The target is a VanZ like family protein from Alkalibacterium: MRKKASTADNIYLLSAFAVMAILYYSSSMSYQEQTVQPLLNQWLENEPFRGLLERVAFMYAGSEVSIEASGYVGFIEFFLRKGAHFISYFFLGLFWYLGLRNRVDNPYLTVLLAVMLSIGYASFDELRQSFHPNRTALMEDVILDTAGAVTGIISGLLSTKPRRRRSRVKV

The starting design is a 70-residue minibinder: MRKKLKKFAKDYMKFFLKILEYLIKDKNNDELKEIKKLAKKPYKQFARGGDPEAFFQFFLEFFFYLSRLD

Modelled complex:
Amino acid sequence: MRKKASTADNIYLLSAFAVMAILYYSSSMSYQEQTVQPLLNQWLENEPFRGLLERVAFMYAGSEVSIEASGYVGFIEFFLRKGAHFISYFFLGLFWYLGLRNRVDNPYLTVLLAVMLSIGYASFDELRQSFHPNRTALMEDVILDTAGAVTGIISGLLSTKPRRRRSRVKV
Amino acid sequence: MRKKLKKFAKDYMKFFLKILEYLIKDKNNDELKEIKKLAKKPYKQFARGGDPEAFFQFFLEFFFYLSRLD
Repeated sequence: MRKKASTADNIYLLSAFAVMAILYYSSSMSYQEQTVQPLLNQWLENEPFRGLLERVAFMYAGSEVSIEASGYVGFIEFFLRKGAHFISYFFLGLFWYLGLRNRVDNPYLTVLLAVMLSIGYASFDELRQSFHPNRTALMEDVILDTAGAVTGIISGLLSTKPRRRRSRVKV
Repeated sequence: MRKKLKKFAKDYMKFFLKILEYLIKDKNNDELKEIKKLAKKPYKQFARGGDPEAFFQFFLEFFFYLSRLD
């Protein structure tokens, strides 16, 4: 018999669901509805740190990420979008772990479930995007989102007390 | 790409059904058995057509199942 789940554990599960609802709403929007490039053009008119940022170039999902490829504002928007996703899945994984850790007796199973729930949602969202005519599904996005969730789960592990095997066998 | 995602989602659902079986075997609870039955319907719907909403329904049933592990 596991310990009864507390009110805090229920709040964590509800928070995980809220993150999923926000992600669902955000991903239902087209790129044109989501873009912040007009705002970025205004705020970053002088292109701060351009000289340093021009040195950064790498491939993501078969496309080059660089100022040369996408322009200054497009380059910044890429990191804002991917950063927002990473942070969102960080909290999703964290909240899954925190909400489940007192419901599931096996600590390995708790982590497995939190990872699988996060991967499952990332995969669902990417699959849903594949049915949109103006969106492209990328497995690299699932990998990025999973990395965020794993980071969140590790953060939860490090910030909570170990649950067993600390006590010496008595008597 | 879409074909790979559908296969991954199908394999994911199979794996979660196995996890549910482990949890039910350990608990021997009729409520847990009913929740597992509810999760199988969205799985079968997804297997037929690959509809992402059926995948989301499976995910929701699993969420409700986990909330009842109290």

The site is a largely helical, hydrophobic surface that includes the target's Phe17, Trp96 and the stretch from Leu109 to Phe131. All structures and outcomes here come from computation, not from experiment. Each design is made from, and compared with, the best so far, called the incumbent. Replacements are always in the binder.

## Design 1

Q: The starting design has no reliable pose, so its contacts are unknown. What does Phe62Arg, in helix 3, do?

A: It is predicted to impair binding. The pose remains uncertain, so contacts offer no explanation.

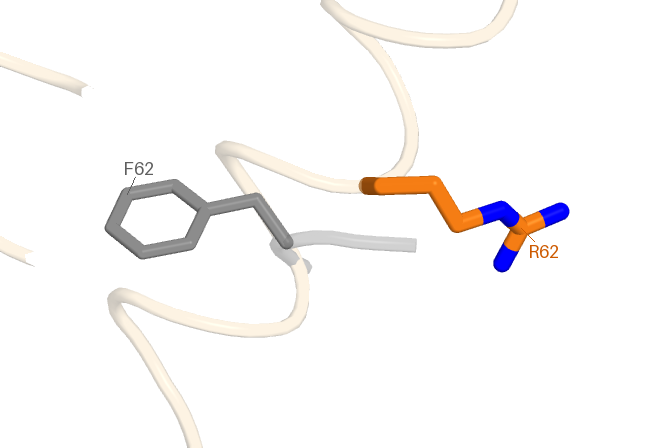
Phe62Arg, with the old binder laid onto the new pose, the old side chain gray and the new orange; target residues, blue in these close-ups, are too distant to appear. Here and below, any dashes link polar atoms that lie close in one sampled model; some don't hold up in repeat predictions, and the text doesn't count them.

## Design 2

Q: Phe16, in helix 1, likewise has no known partners. How does Phe16Met fare?

A: Computed binding goes up sharply, making this the incumbent. A credible pose emerges, with Met16 against the target's Met116. A flexible hydrophobic chain may fit where a rigid ring could not.

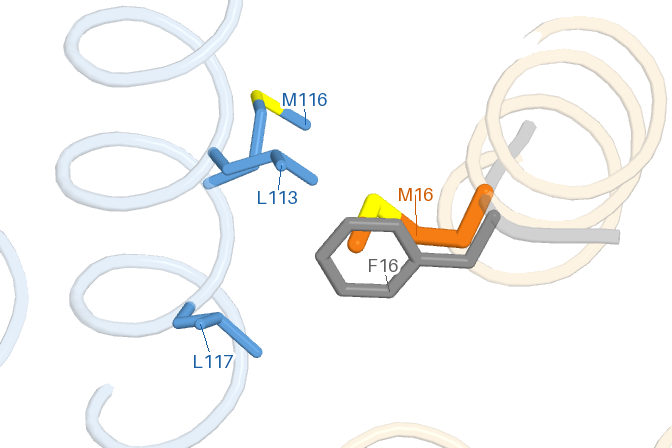
Phe16Met with the target's Leu113, Met116 and Leu117.

## Design 3

Q: In the binder's tail, Leu69 rests on the target's Arg103 and makes a backbone hydrogen bond to it, while Asp70 grazes Ala5 and Arg103. What follows from Leu69Trp with Asp70Glu?

A: The pair scores below the incumbent. Glu70 forms a salt bridge with the target's Arg2, and the binder's Met1 and Phe8 gain contacts, but Trp69 only brushes Val104. Losing the hold on Arg103 may outweigh these additions.

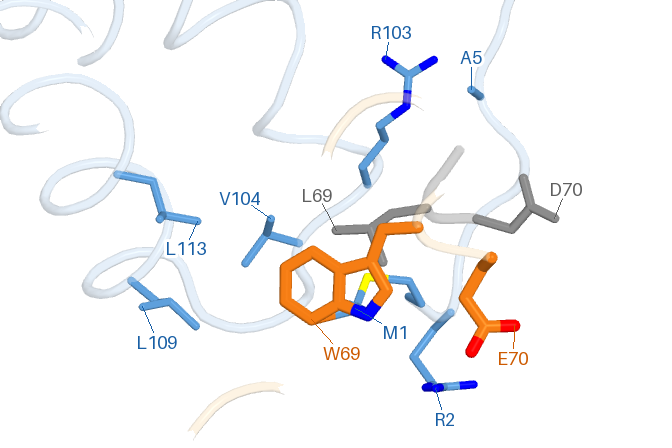
Leu69Trp and Asp70Glu with target residues including Arg2, Arg103 and Val104.

## Design 4

Q: Phe59, in helix 3, contacts the target's Met20, Trp96, Leu117, Gly120 and Tyr121, and Asp70 lies at the fringe. What about Phe59Leu with Asp70Asn?

A: This is a predicted gain, and both replacements are carried forward. Leu59 touches just Gly120, while Asn70 skims the target's Arg2 and Ala5. A smaller side chain might let the helices settle together, though neither replacement is tested alone.

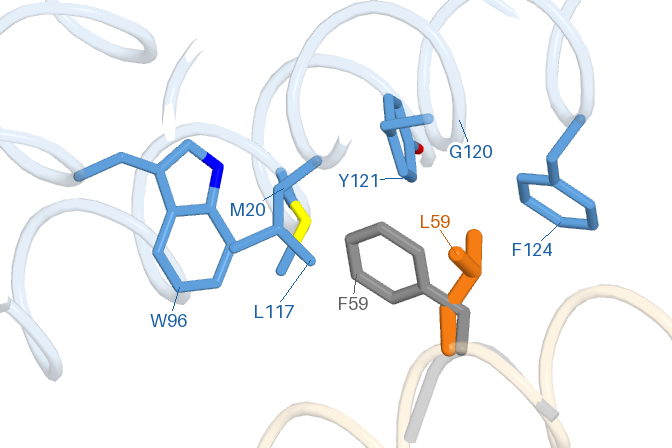
Phe59Leu with target residues including Trp96, Gly120 and Tyr121.

## Design 5

Q: Lys33, in helix 2, has no lasting target contact; Phe63, in helix 3, lies against the target's Leu13 and Trp96. How do Lys33Glu and Phe63Ile compare?

A: Together they are predicted to improve binding, giving a new incumbent. Ile63 nestles among Phe17, Trp96 and Leu117. The binder's Lys6 also reaches Phe131, and its Leu66 reaches Leu113. Glu33 still has no partner, so a better hydrophobic fit at 63 is plausible, although the credit cannot be divided.

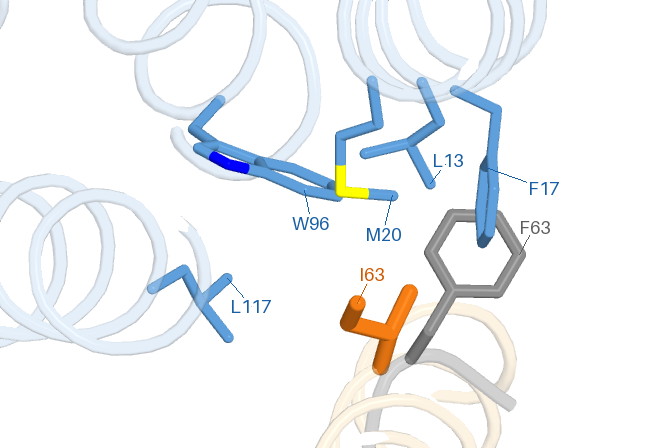
Phe63Ile with target residues including Phe17, Trp96 and Leu117.

## Design 6

Q: The binder's first residue leans on the target's Ala137 and Met139. What is the effect of Met1Ser?

A: It is predicted to be tolerated, with little change, and the incumbent stays. Ser1 has no steady partner, while the binder's Arg2 hydrogen-bonds to Ser130. The methionine's packing seems dispensable.

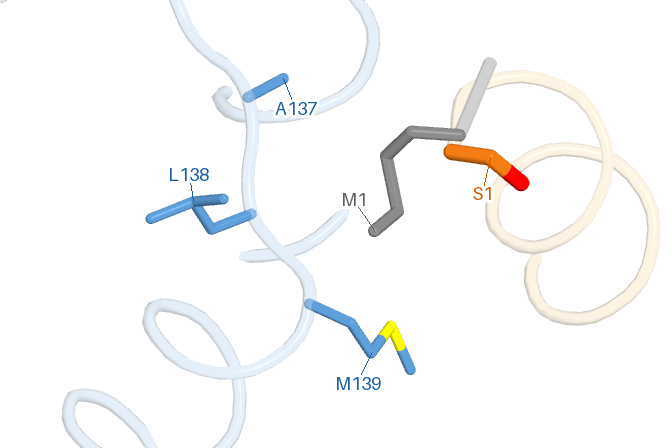
Met1Ser with the target's Ala137, Leu138 and Met139.

## Design 7

Q: Phe8, in helix 1, covers the target's Ile119 and Ser123; Leu66, in helix 3, meets Leu100 and Leu113. What happens with Phe8Gln and Leu66Gln?

A: Computed binding goes down steeply. No dependable pose remains. Polar amides are probably poor substitutes against these mostly greasy patches, but either replacement could be responsible.

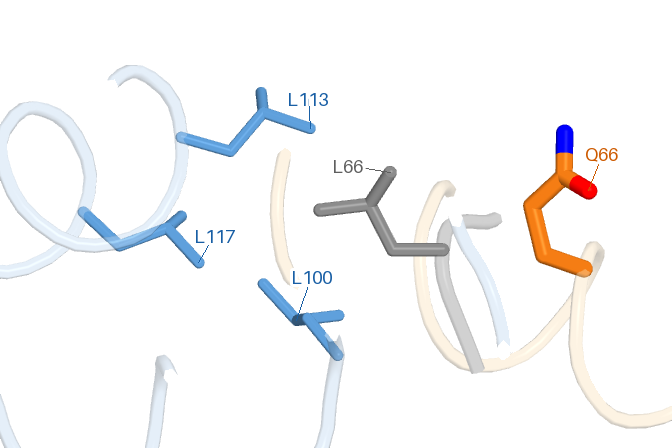
Leu66Gln, laid onto the earlier design's pose, with the target's Leu100, Leu113 and Leu117.

## Design 8

Q: Along helix 1, Leu5 touches the target's Glu126 and Leu127, and Phe15 touches Met116. How does Leu5Met with Phe15Val score?

A: It scores far below the incumbent. Neither new side chain holds a contact, and the binder shifts. Its Phe56 finds Met20, but its Met1, Lys6 and Tyr12 each lose a partner. The original pair probably helps seat helix 1.

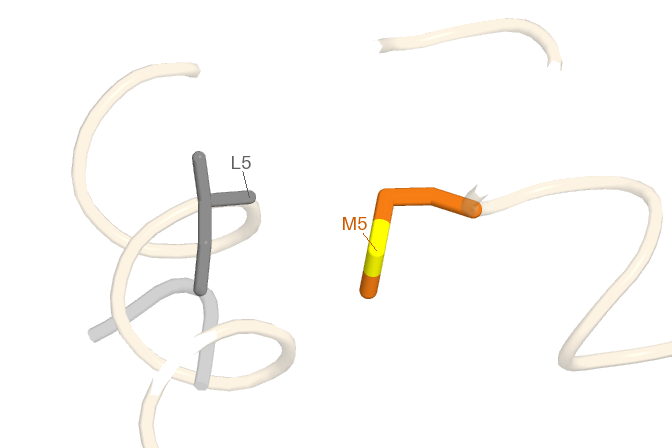
Leu5Met, with the old binder laid onto the new pose and no target residue near enough to draw.

## Design 9

Q: Met16 sits on the target's Met116, and Ile63 among Phe17, Trp96 and Leu117. What do Met16Gln and Ile63Val bring?

A: They bring a large predicted loss. Both positions keep their partners, though the binder's Lys6 leaves Phe131. Contacts reveal little here; glutamine's polarity, valine's smaller volume or both may weaken the packing.

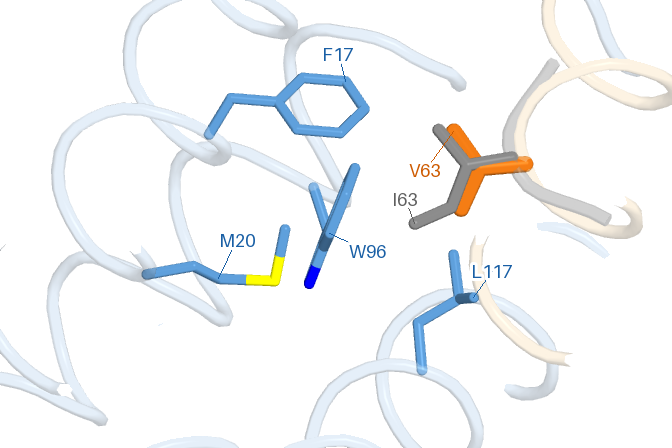
Ile63Val with the target's Phe17, Met20, Trp96 and Leu117.

## Design 10

Q: The terminal Asn70 lightly touches the target's Lys3, Lys4, Ala5, Asn102 and Arg103. What does Asn70Tyr do?

A: It is predicted to be damaging. Tyr70 only grazes the target's Met1, Arg2 and Arg103, and the binder's Leu69 stops packing against Arg103. The bulky ring may pull the tail out of place.

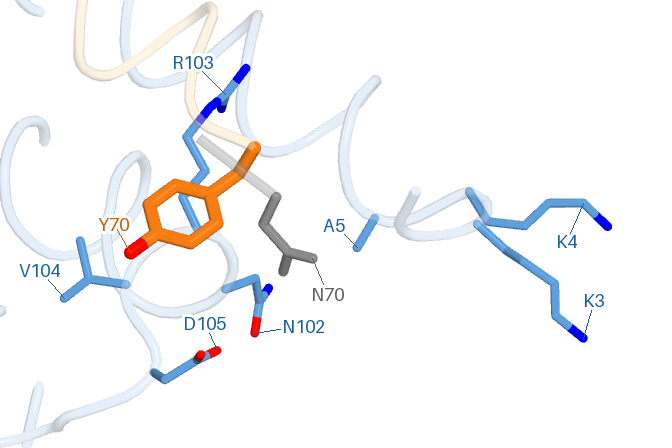
Asn70Tyr with target residues including Lys3, Asn102 and Arg103.

## Design 11

Q: Lys4, in helix 1, makes no consistent target contact. How does Lys4Met fare?

A: Computed binding is essentially unchanged, so the incumbent remains. Met4 reaches the target's Met139, but, as in design 6, packing at this edge appears to matter little.

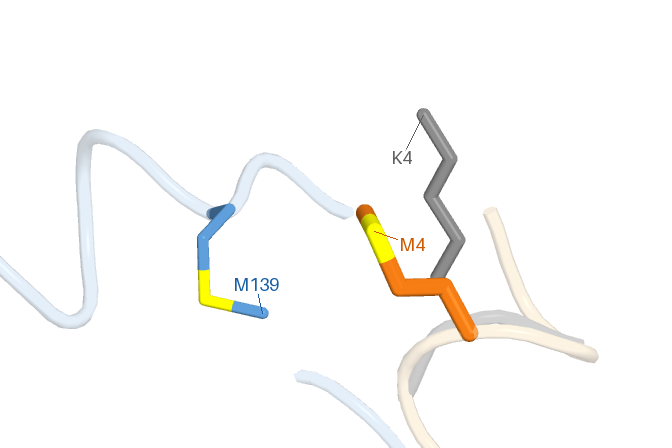
Lys4Met with the target's Met139.

## Design 12

Q: Ile63 contacts the target's Phe17, Trp96 and Leu117, and Ser67, further along helix 3, makes a backbone hydrogen bond to Arg103. What about Ile63Leu with Ser67Lys?

A: The combination is predicted to impair binding. All those interactions persist, and Lys67 adds Leu13, so the contacts do not explain the result. Leucine's different branching or a positive charge near Arg103 could be the cost.

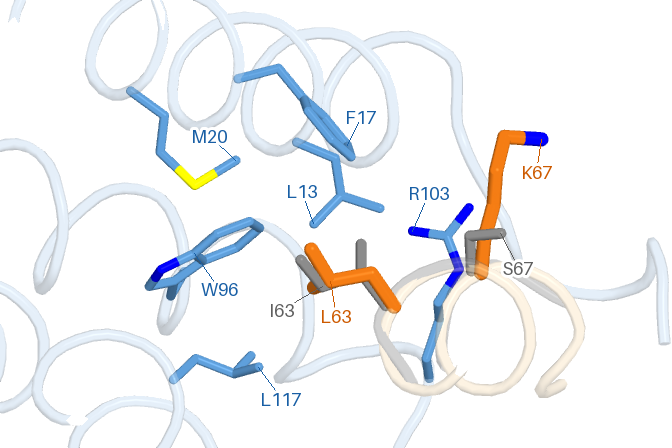
Ile63Leu and Ser67Lys with target residues including Leu13, Trp96 and Arg103.

## Design 13

Q: Tyr12, in helix 1, lies over the target's Met116, Ile119 and Gly120 and hydrogen-bonds to the Met116 backbone. Phe56, in helix 3, meets Tyr121 and Phe124. What follows from Tyr12Gln with Phe56Tyr?

A: The predicted loss is severe. Gln12 keeps Met116 and Ile119 but gives up Gly120 and bonds to Ser123 instead; Tyr56 retains only Tyr121. Elsewhere, the binder's Arg2, Phe15 and Leu59 gain contacts, while its Lys6 loses Phe131 and its Ile63 loses Phe17. Reduced aromatic packing at either position is a likely cause.

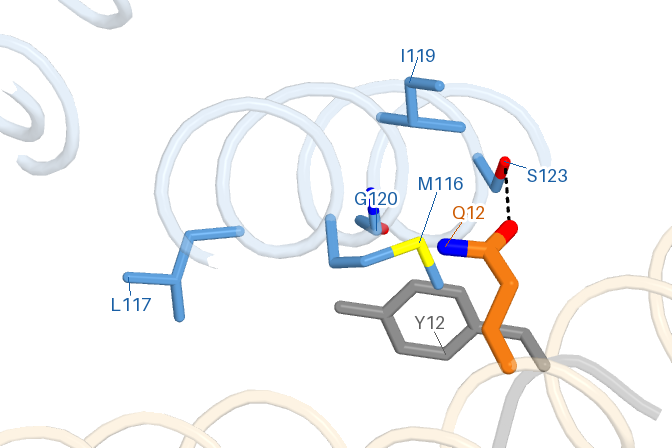
Tyr12Gln with target residues including Met116, Gly120 and Ser123.

## Design 14

Q: Leu66 spans the target's Leu100 and Leu113. What is the effect of Leu66Val?

A: This design scores far below the incumbent. Val66 reaches only Leu100, the pose moves, and the binder's Lys6 and Leu60 part from Phe131 and Phe17, respectively. Valine is hydrophobic but shorter, and less suited to helices. Taken with design 7, this suggests the position needs both reach and nonpolar character.

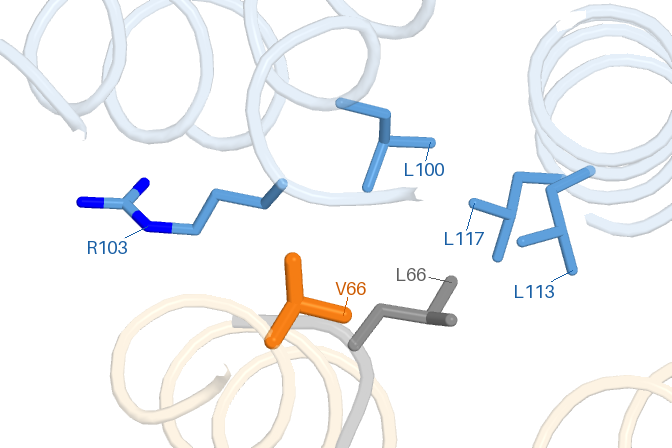
Leu66Val with the target's Leu100, Arg103, Leu113 and Leu117.

## Design 15

Q: Leu59 rests on the target's Gly120, and Ile63 on Phe17, Trp96 and Leu117. How do Leu59Val and Ile63Glu fare?

A: They are predicted to be highly damaging. Val59 keeps Gly120. Glu63 touches and hydrogen-bonds to Trp96 but loses Phe17 and Leu117, while the binder's Glu53 bonds to Tyr24. Placing a charge in a hydrophobic pocket is probably costly, though valine may contribute.

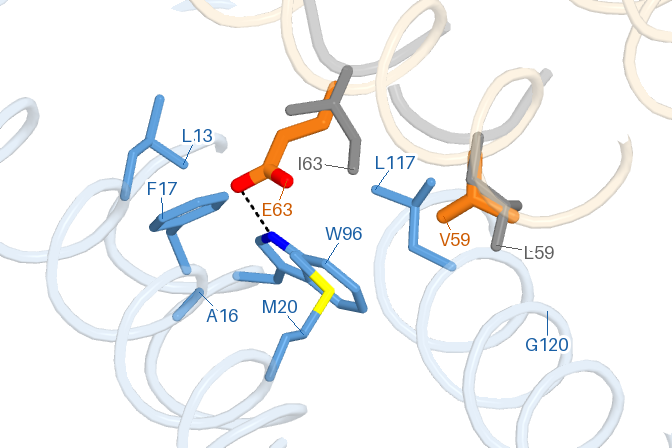
Ile63Glu and Leu59Val with target residues including Phe17, Trp96, Leu117 and Gly120.

## The overall best

Design 5 carries Phe16Met, Lys33Glu, Phe59Leu, Phe63Ile and Asp70Asn. It has a confidently modelled interface and scores far above the start.

Its sequence is: MRKKLKKFAKDYMKFMLKILEYLIKDKNNDELEEIKKLAKKPYKQFARGGDPEAFFQFLLEFIFYLSRLN

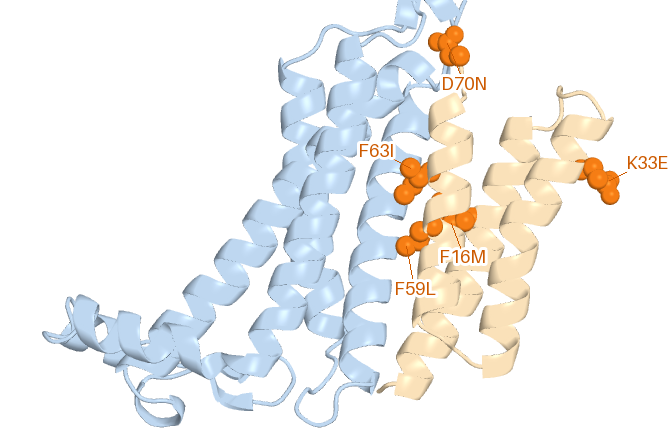
The final complex, with the target pale blue, the binder pale orange and side chains differing from the start as orange spheres.

## What this target wants

The predictions favor well-fitted hydrophobic side chains along binder helices 1 and 3. The clearest evidence, from single replacements, supports methionine at 16 against the target's Met116 and leucine at 66 across Leu100 and Leu113.

Paired replacements suggest leucine at 59 over Gly120 and isoleucine at 63 among Phe17, Trp96 and Leu117. They also support keeping the binder's Leu5, Phe8, Tyr12, Phe15 and Phe56 against the target helix running from Met116 to Leu127. In the tail, the models prefer Ser67 and Leu69 beside the target's Arg103, followed by a small polar residue such as asparagine.

The predictions argue against polar or charged replacements in the hydrophobic core, shortening its side chains to valine, and bulky rings in the tail. Packing on the target's Met139 makes little computed difference, and extra contacts alone do not ensure a predicted gain.